Engineer: The binder covers a patch of strands and loops where hydrophobic side chains lie among charged ones. The target is a TfoX N-terminal domain-containing protein from Balneolaceae.

Target: MSYNSKLEDRIDHFFIDNELLEKKKQMGGVGWLINGNMCFGIFEDLLVVRFEESIARSLVSKKGVSLFEQEQDDLNGFISLEPIIYNNNKAFRKFLTHSFDYTSTLPAKEHDDTRNLDLDL

Starting nanobody: QVQLQESGGGLVQAGGSLRLSCTTSGFTSSINRMSWFRQAPGEEREFVGAIRLSDGSTYYADSVKGRFTISRDNAKNTFYLQMNSLKTEDTAVYYCAAGDTGSVRSRYMFFWDYWGQGTQVTVSS

The predicted pose of the binder on its target:
Amino acid sequence: MSYNSKLEDRIDHFFIDNELLEKKKQMGGVGWLINGNMCFGIFEDLLVVRFEESIARSLVSKKGVSLFEQEQDDLNGFISLEPIIYNNNKAFRKFLTHSFDYTSTLPAKEHDDTRNLDLDL
Amino acid sequence: QVQLQESGGGLVQAGGSLRLSCTTSGFTSSINRMSWFRQAPGEEREFVGAIRLSDGSTYYADSVKGRFTISRDNAKNTFYLQMNSLKTEDTAVYYCAAGDTGSVRSRYMFFWDYWGQGTQVTVSS
Repeated sequence: MSYNSKLEDRIDHFFIDNELLEKKKQMGGVGWLINGNMCFGIFEDLLVVRFEESIARSLVSKKGVSLFEQEQDDLNGFISLEPIIYNNNKAFRKFLTHSFDYTSTLPAKEHDDTRNLDLDL
Repeated sequence: QVQLQESGGGLVQAGGSLRLSCTTSGFTSSINRMSWFRQAPGEEREFVGAIRLSDGSTYYADSVKGRFTISRDNAKNTFYLQMNSLKTEDTAVYYCAAGDTGSVRSRYMFFWDYWGQGTQVTVSS
């Protein structure tokens, strides 16, 4: 039902004036997207961040890091960071920056051909 | 161009059954999962269930588990939501969605990349 609002405030501050991130809220979570691609979010006390899949899988051996909504055979570039990870300010900044940089490289999510890219953004 | 189109919605009495269809086109090989969501008036869109395309594994919200079944017709590019033992609380617009990144059973809309237009299901008492 709720998510860590103090963590939300930290993320908002870290990316103040950023024009690429779109924040969206849903019951139990908040997400930040880049061009329609999920980048990072907060679900309860977990900070979820997106990486390239192989990098994400390499990180989950570390205590406090796991695959988000783990599925045995899923392609899953999203990892969950527990408070023990994100309460360290250097780790917090590093994970968010690397996730932002990676997600920024992804193709924009597009609609059908009859609707061109909206260039009046 | 990825497109999803729901059909099969309508009016049904409580205790009845209804089957929804989600017809897909333009799926790339990167799309690996499909889901159903629903939205009742004045409420947020909520997860109903999902299917992994690679092995057909299915996952359901607790509120529909045991009553709803997701299936796929491999030949027709169509997914189904079989809804049994319907309750008035199941009244909603039902949406299908698809994704190429994230967990197969994510309950959060922002992990699903493509969406249909929705079909209305109304369960009368």

Analyst: The structures and binding effects, however plausible, are computed rather than measured. Numbering runs sequentially along each chain, without an antibody scheme.

Engineer: Does T101D with G102A, both in CDR3, push affinity up or down?

Analyst: Down, by prediction. Position 101 trades a hydrogen bond to target R50 and packing against R50 and F78 for salt bridges to R50 and K109. Alanine loses glycine's faint contacts. The new charge pairs apparently fail to offset the losses.

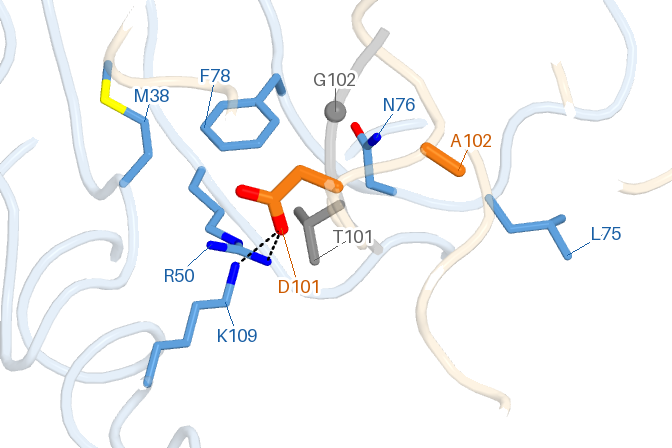
T101D and G102A, old side chains gray and new ones orange, with target residues including R50, F78 and K109 in blue. Throughout, dashed lines are the polar contacts of just the one model drawn; the description keeps to bonds found in a majority of the models.

Engineer: Briefly: G102M with D113Y, and binding?

Analyst: The pair greatly impairs predicted binding. Tyrosine cannot keep D113's salt bridge to target K109, and methionine adds bulk near target L75, but no reliable pose emerges to show the cause.

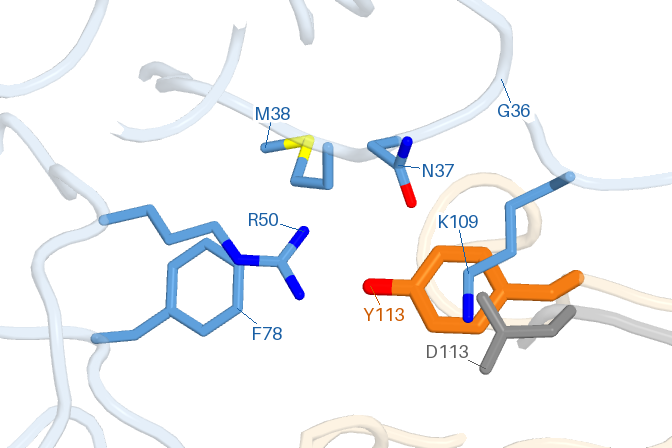
D113Y near target M38 and K109.

Engineer: Does Y108W give the target a stronger partner than the incumbent?

Analyst: Yes, a stronger predicted partner, and it is carried forward. This CDR3 tyrosine rests against target F43 and F68. Tryptophan keeps both, reaches Q26, G28 and G29, and hydrogen-bonds to E69. Its larger ring probably covers this surface more fully.

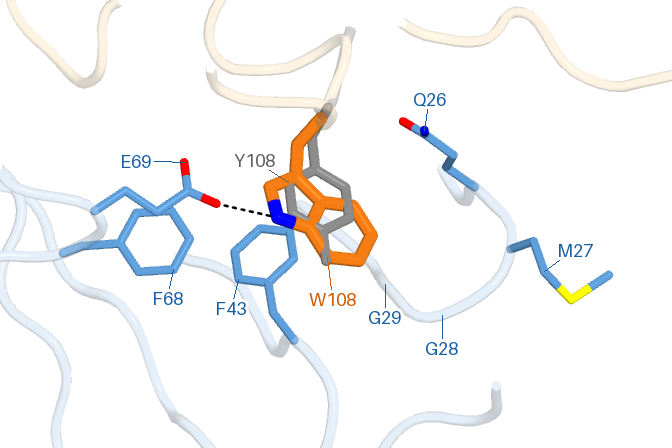
Y108W with target Q26, F43, F68 and E69.

Engineer: Would S106Y with W108V make binding worse or better?

Analyst: Far worse, as modelled. Tyrosine exchanges serine's hydrogen bond to target E69 for one to N76 and lies against F68, E69 and F78. Valine keeps only target Q26 and F43, so losing the broad ring may outweigh those gains.

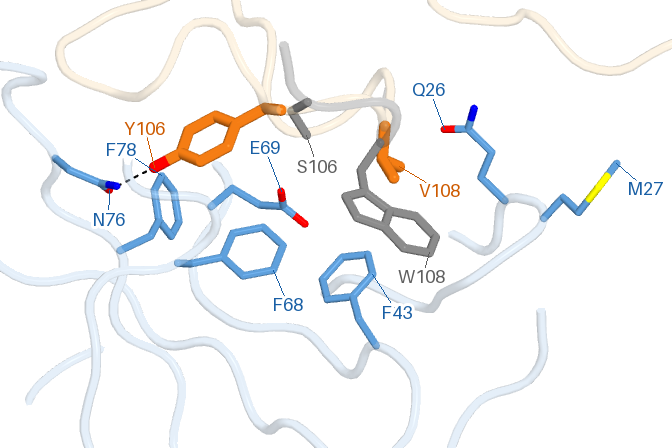
S106Y and W108V with target Q26, F43, F68 and F78.

Engineer: Which way does G102S with W108H move affinity?

Analyst: Sharply down, in the prediction. Serine only grazes target N76, while histidine retains just F43 of tryptophan's partners, and the binder shifts. The smaller, more polar ring is a plausible cause, though not an isolated one.

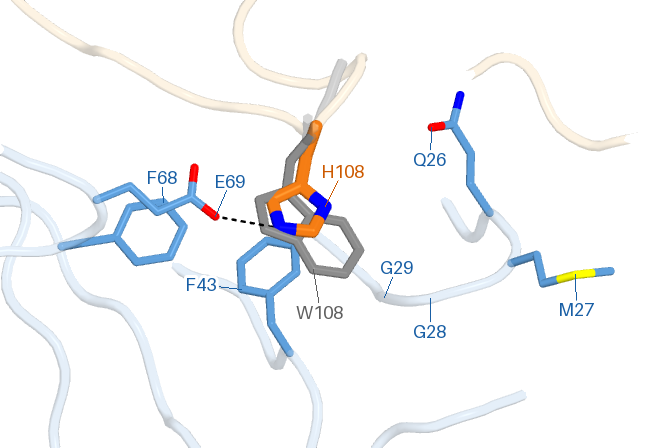
W108H with target Q26, F43 and F68.

Engineer: What does F111L do to binding?

Analyst: It has essentially no predicted effect, so the incumbent stays. Leucine loses target F43 but keeps M38, F68 and F78, suggesting that hydrophobic bulk matters more than aromaticity at this CDR3 position.

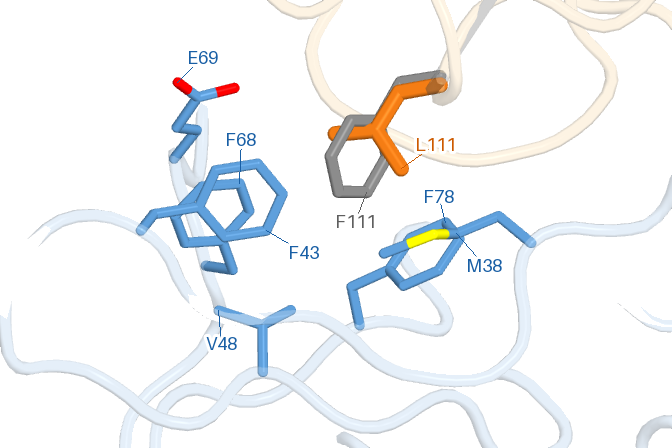
F111L among target M38, F43, F68 and F78.

Engineer: Is the mutant with N32S and V104T a stronger partner?

Analyst: No, it is expected to be much weaker. In CDR1, position 32 loses a marginal contact with target L75. In CDR3, threonine gives up valine's packing against target E71 and only brushes D74. These small changes hardly explain so large a drop.

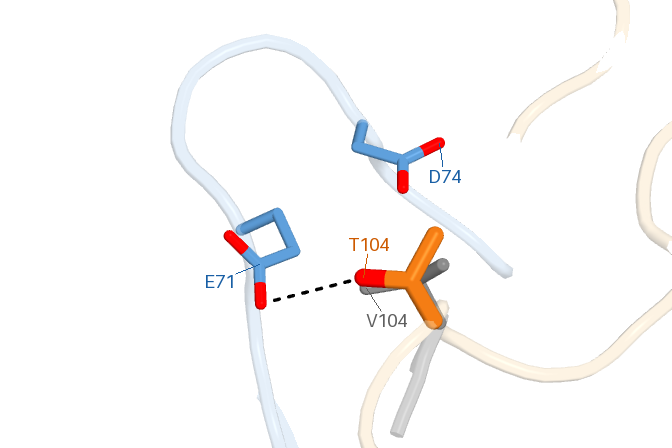
V104T beside target E71 and D74.

Engineer: Hypothetically, is binding better or worse with D55Y and S106N?

Analyst: Much worse, the predictions say. Position 55 in CDR2 loses only a glancing contact with target Q72. However, binder residues 106 and 108 both lose hydrogen bonds to target E69, which may matter more.

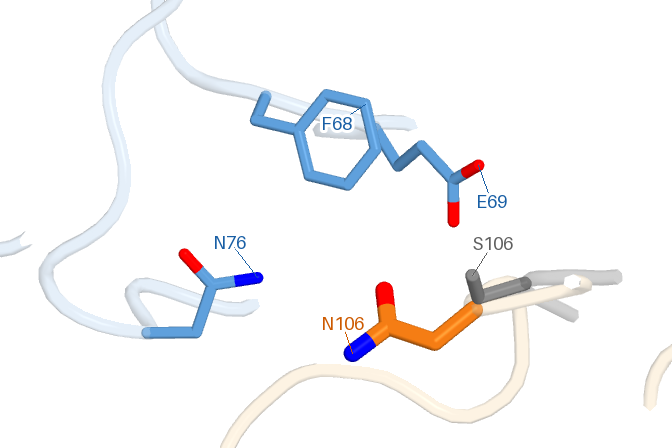
S106N near target F68, E69 and N76.

Engineer: Does R107V with F111I raise or lower affinity?

Analyst: It lowers predicted affinity steeply. In the incumbent, R107's backbone bonds to target Q26, and F111 sits in the hydrophobic cluster around target M38. The mutant cannot be placed with confidence, leaving the cause open.

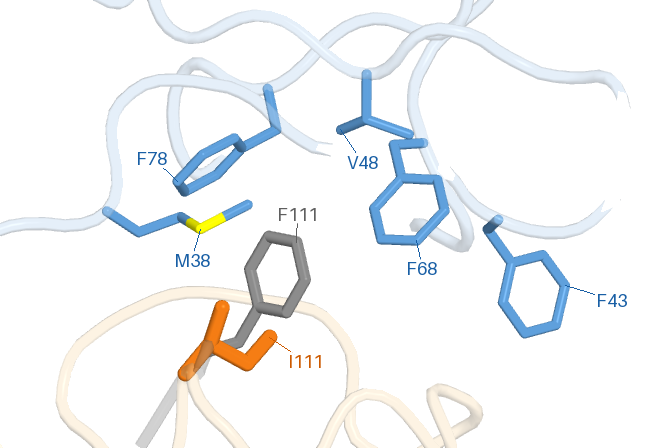
F111I with target M38, F43, F68 and F78.

Engineer: Briefly: D55S and binding?

Analyst: No appreciable computed effect, and it is not kept. Aspartate scarcely reaches target Q72 and serine makes no lasting contact, as suits a peripheral position.

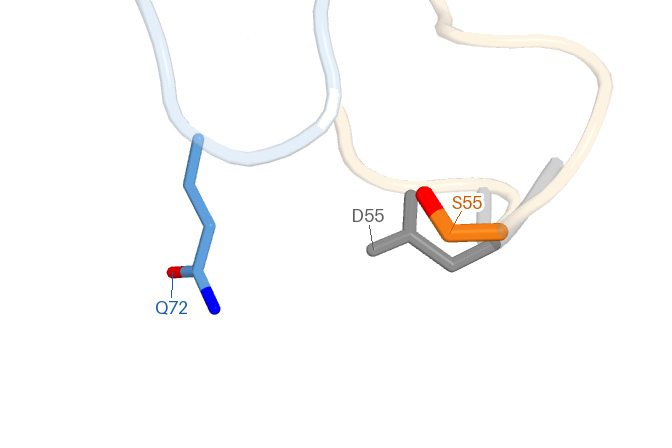
D55S near target Q72.

Engineer: Does R52E make a stronger partner than the incumbent?

Analyst: No, a far weaker one by prediction. This CDR2 arginine hydrogen-bonds to target Q72 and forms a salt bridge with D74. Glutamate is probably repelled by that acidic loop, although the mutant has no dependable pose.

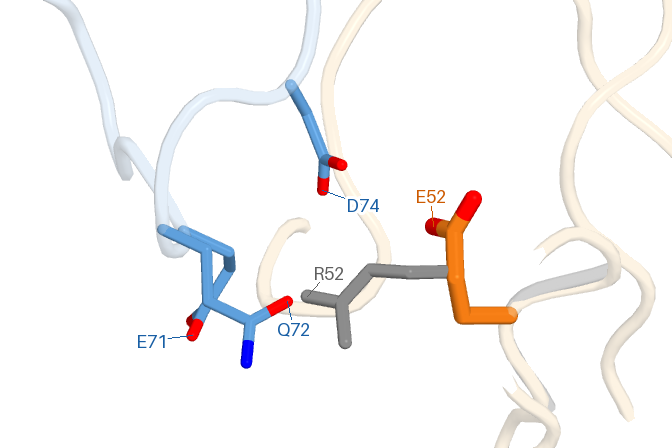
R52E laid onto the earlier design's pose, with target E71, Q72 and D74.

Engineer: Would R105M with D113Y bind worse or better?

Analyst: Far worse, as computed. Salt bridges to target E71 and K109 both vanish. The binder shifts, with methionine against target F68 and F78 and tyrosine only skimming K109. The lost charge pairs may have held CDR3 in place.

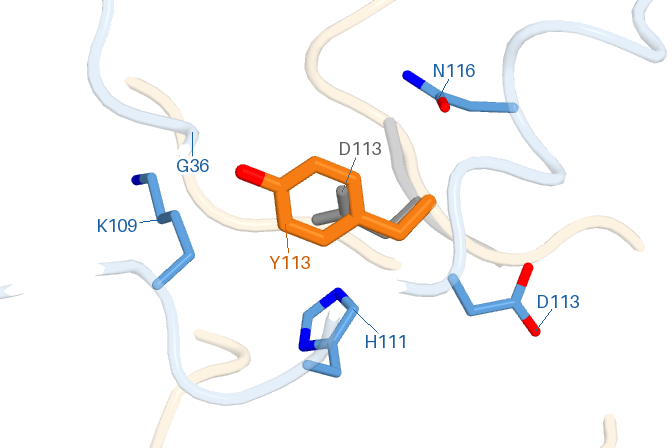
D113Y near target G36, K109 and H111, with the old binder laid onto the new pose.

Engineer: Does M109F push affinity up or down?

Analyst: Up, by prediction, and it joins Y108W in the incumbent. Phenylalanine preserves methionine's packing and backbone hydrogen bond with target Q26 and adds K24. The flat ring plausibly suits the hydrocarbon stretch of that lysine.

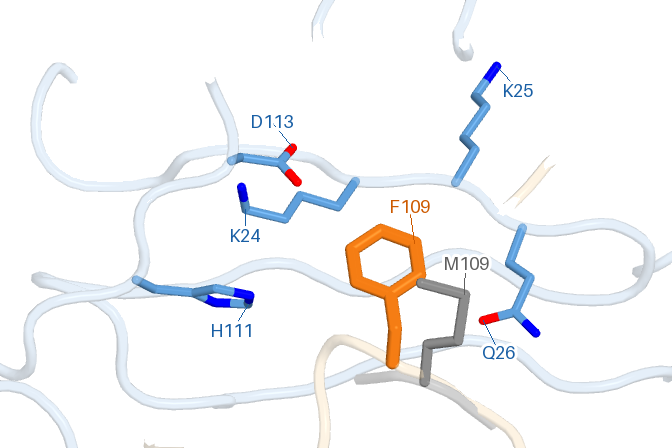
M109F beside target K24 and Q26.

Engineer: How does T101N with S106L affect binding?

Analyst: The pair improves predicted binding, and both are kept. Threonine touches target F78 and bonds to G77's backbone; asparagine hydrogen-bonds to E53, touches L75 and pairs backbone to backbone with G77. Leucine trades serine's bond to target E69 for packing against F68, E69 and F78, a largely nonpolar setting. Either replacement could be responsible.

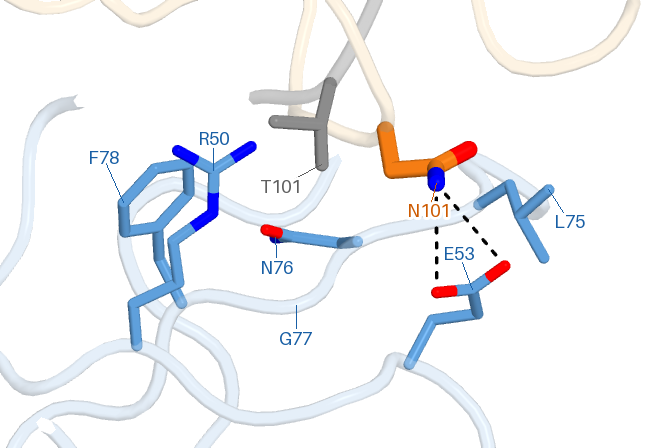
T101N with target E53, L75, G77 and F78.

Engineer: Does L106S with F109E give the target a stronger partner?

Analyst: No, a weaker one in the model. Serine regains its bond to target E69 but sheds leucine's packing. Glutamate keeps the backbone bond to target Q26 without the ring's contacts with K24 and Q26. Lost nonpolar contact at either site may account for it.

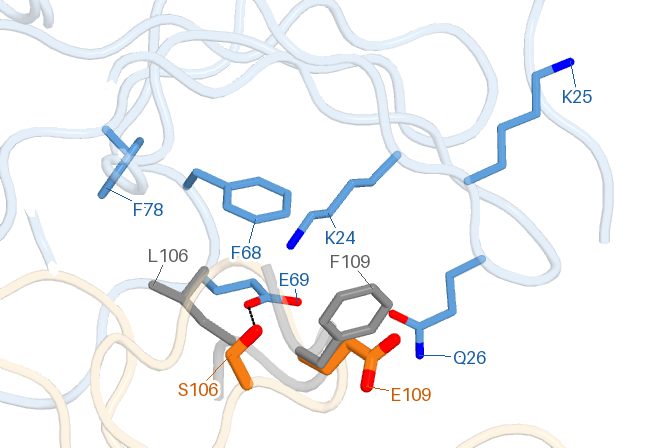
L106S and F109E with target K24, Q26, F68 and E69.

Engineer: Hypothetically, would R33Y in CDR1 make binding worse or better?

Analyst: Much worse, by prediction. Arginine hardly meets target F78, whereas tyrosine lies against D74 and hydrogen-bonds to it. But the binder shifts, losing bonds to target L75 and G77. The new contact seems to come at the expense of the wider fit.

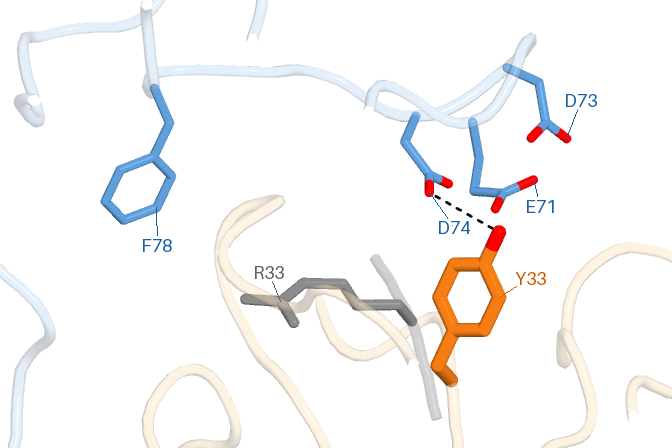
R33Y near target D74 and F78.

Engineer: Does affinity rise or fall with F110W?

Analyst: Predicted affinity falls. This CDR3 phenylalanine nestles among target K24, K25, V30, G31, L33, M38 and F43. Tryptophan keeps them all and adds Q26 and G29, so the contacts do not explain the decline.

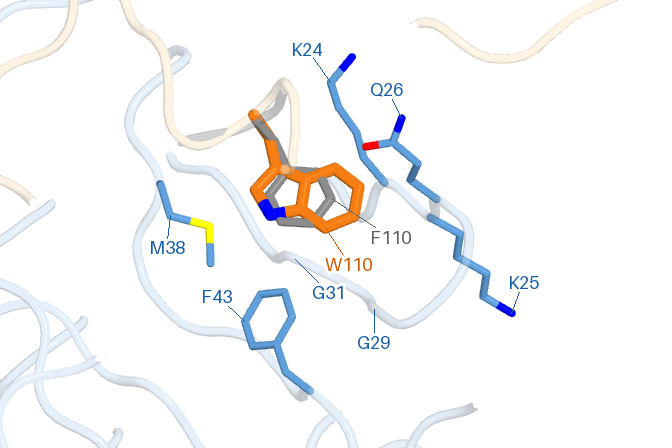
F110W among target K24, Q26, M38 and F43.

Engineer: Briefly: N101T and binding?

Analyst: It impairs modelled binding. Threonine loses the bonds to target E53 and G77 and merely grazes L75 and N76. Because binder L106 remains, this reversal indicates that asparagine contributes in its own right.

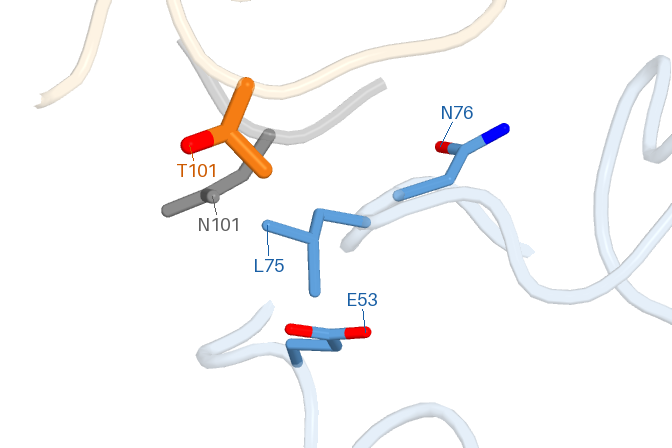
N101T with target E53, L75 and N76.

Engineer: Which design comes out best overall?

Analyst: The one carrying T101N, S106L, Y108W and M109F. It is predicted to bind far better than the start, with a confidently modelled interface.

Final design: QVQLQESGGGLVQAGGSLRLSCTTSGFTSSINRMSWFRQAPGEEREFVGAIRLSDGSTYYADSVKGRFTISRDNAKNTFYLQMNSLKTEDTAVYYCAAGDNGSVRLRWFFFWDYWGQGTQVTVSS

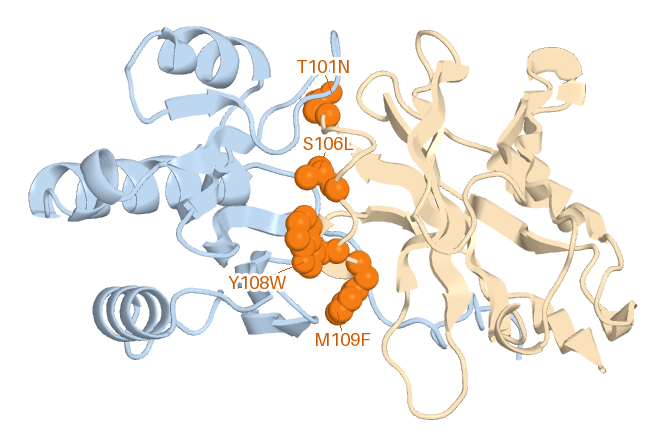
The whole final complex, target pale blue and binder pale orange, with side chains that differ from the start as orange spheres.

Engineer: What does this target want from a binder?

Analyst: The predictions favor a hydrophobic CDR3 spread over target M38, F43, F68 and F78. That means tryptophan at binder position 108, phenylalanine at 110, phenylalanine or leucine at 111, and possibly leucine at 106, with F109 alongside against target K24 and Q26. Around this core they favor matched polar groups: binder N101 for target E53, R52 and R105 for the acidic loop from E69 to D74, and D100 and D113 near target K109.

They disfavor a negative charge at binder position 52, tyrosine at 33 and tryptophan at 110. Paired replacements also caution against shrinking 108 or putting tyrosine at 113. Added contacts are no guarantee of better predicted binding, particularly when the pose moves.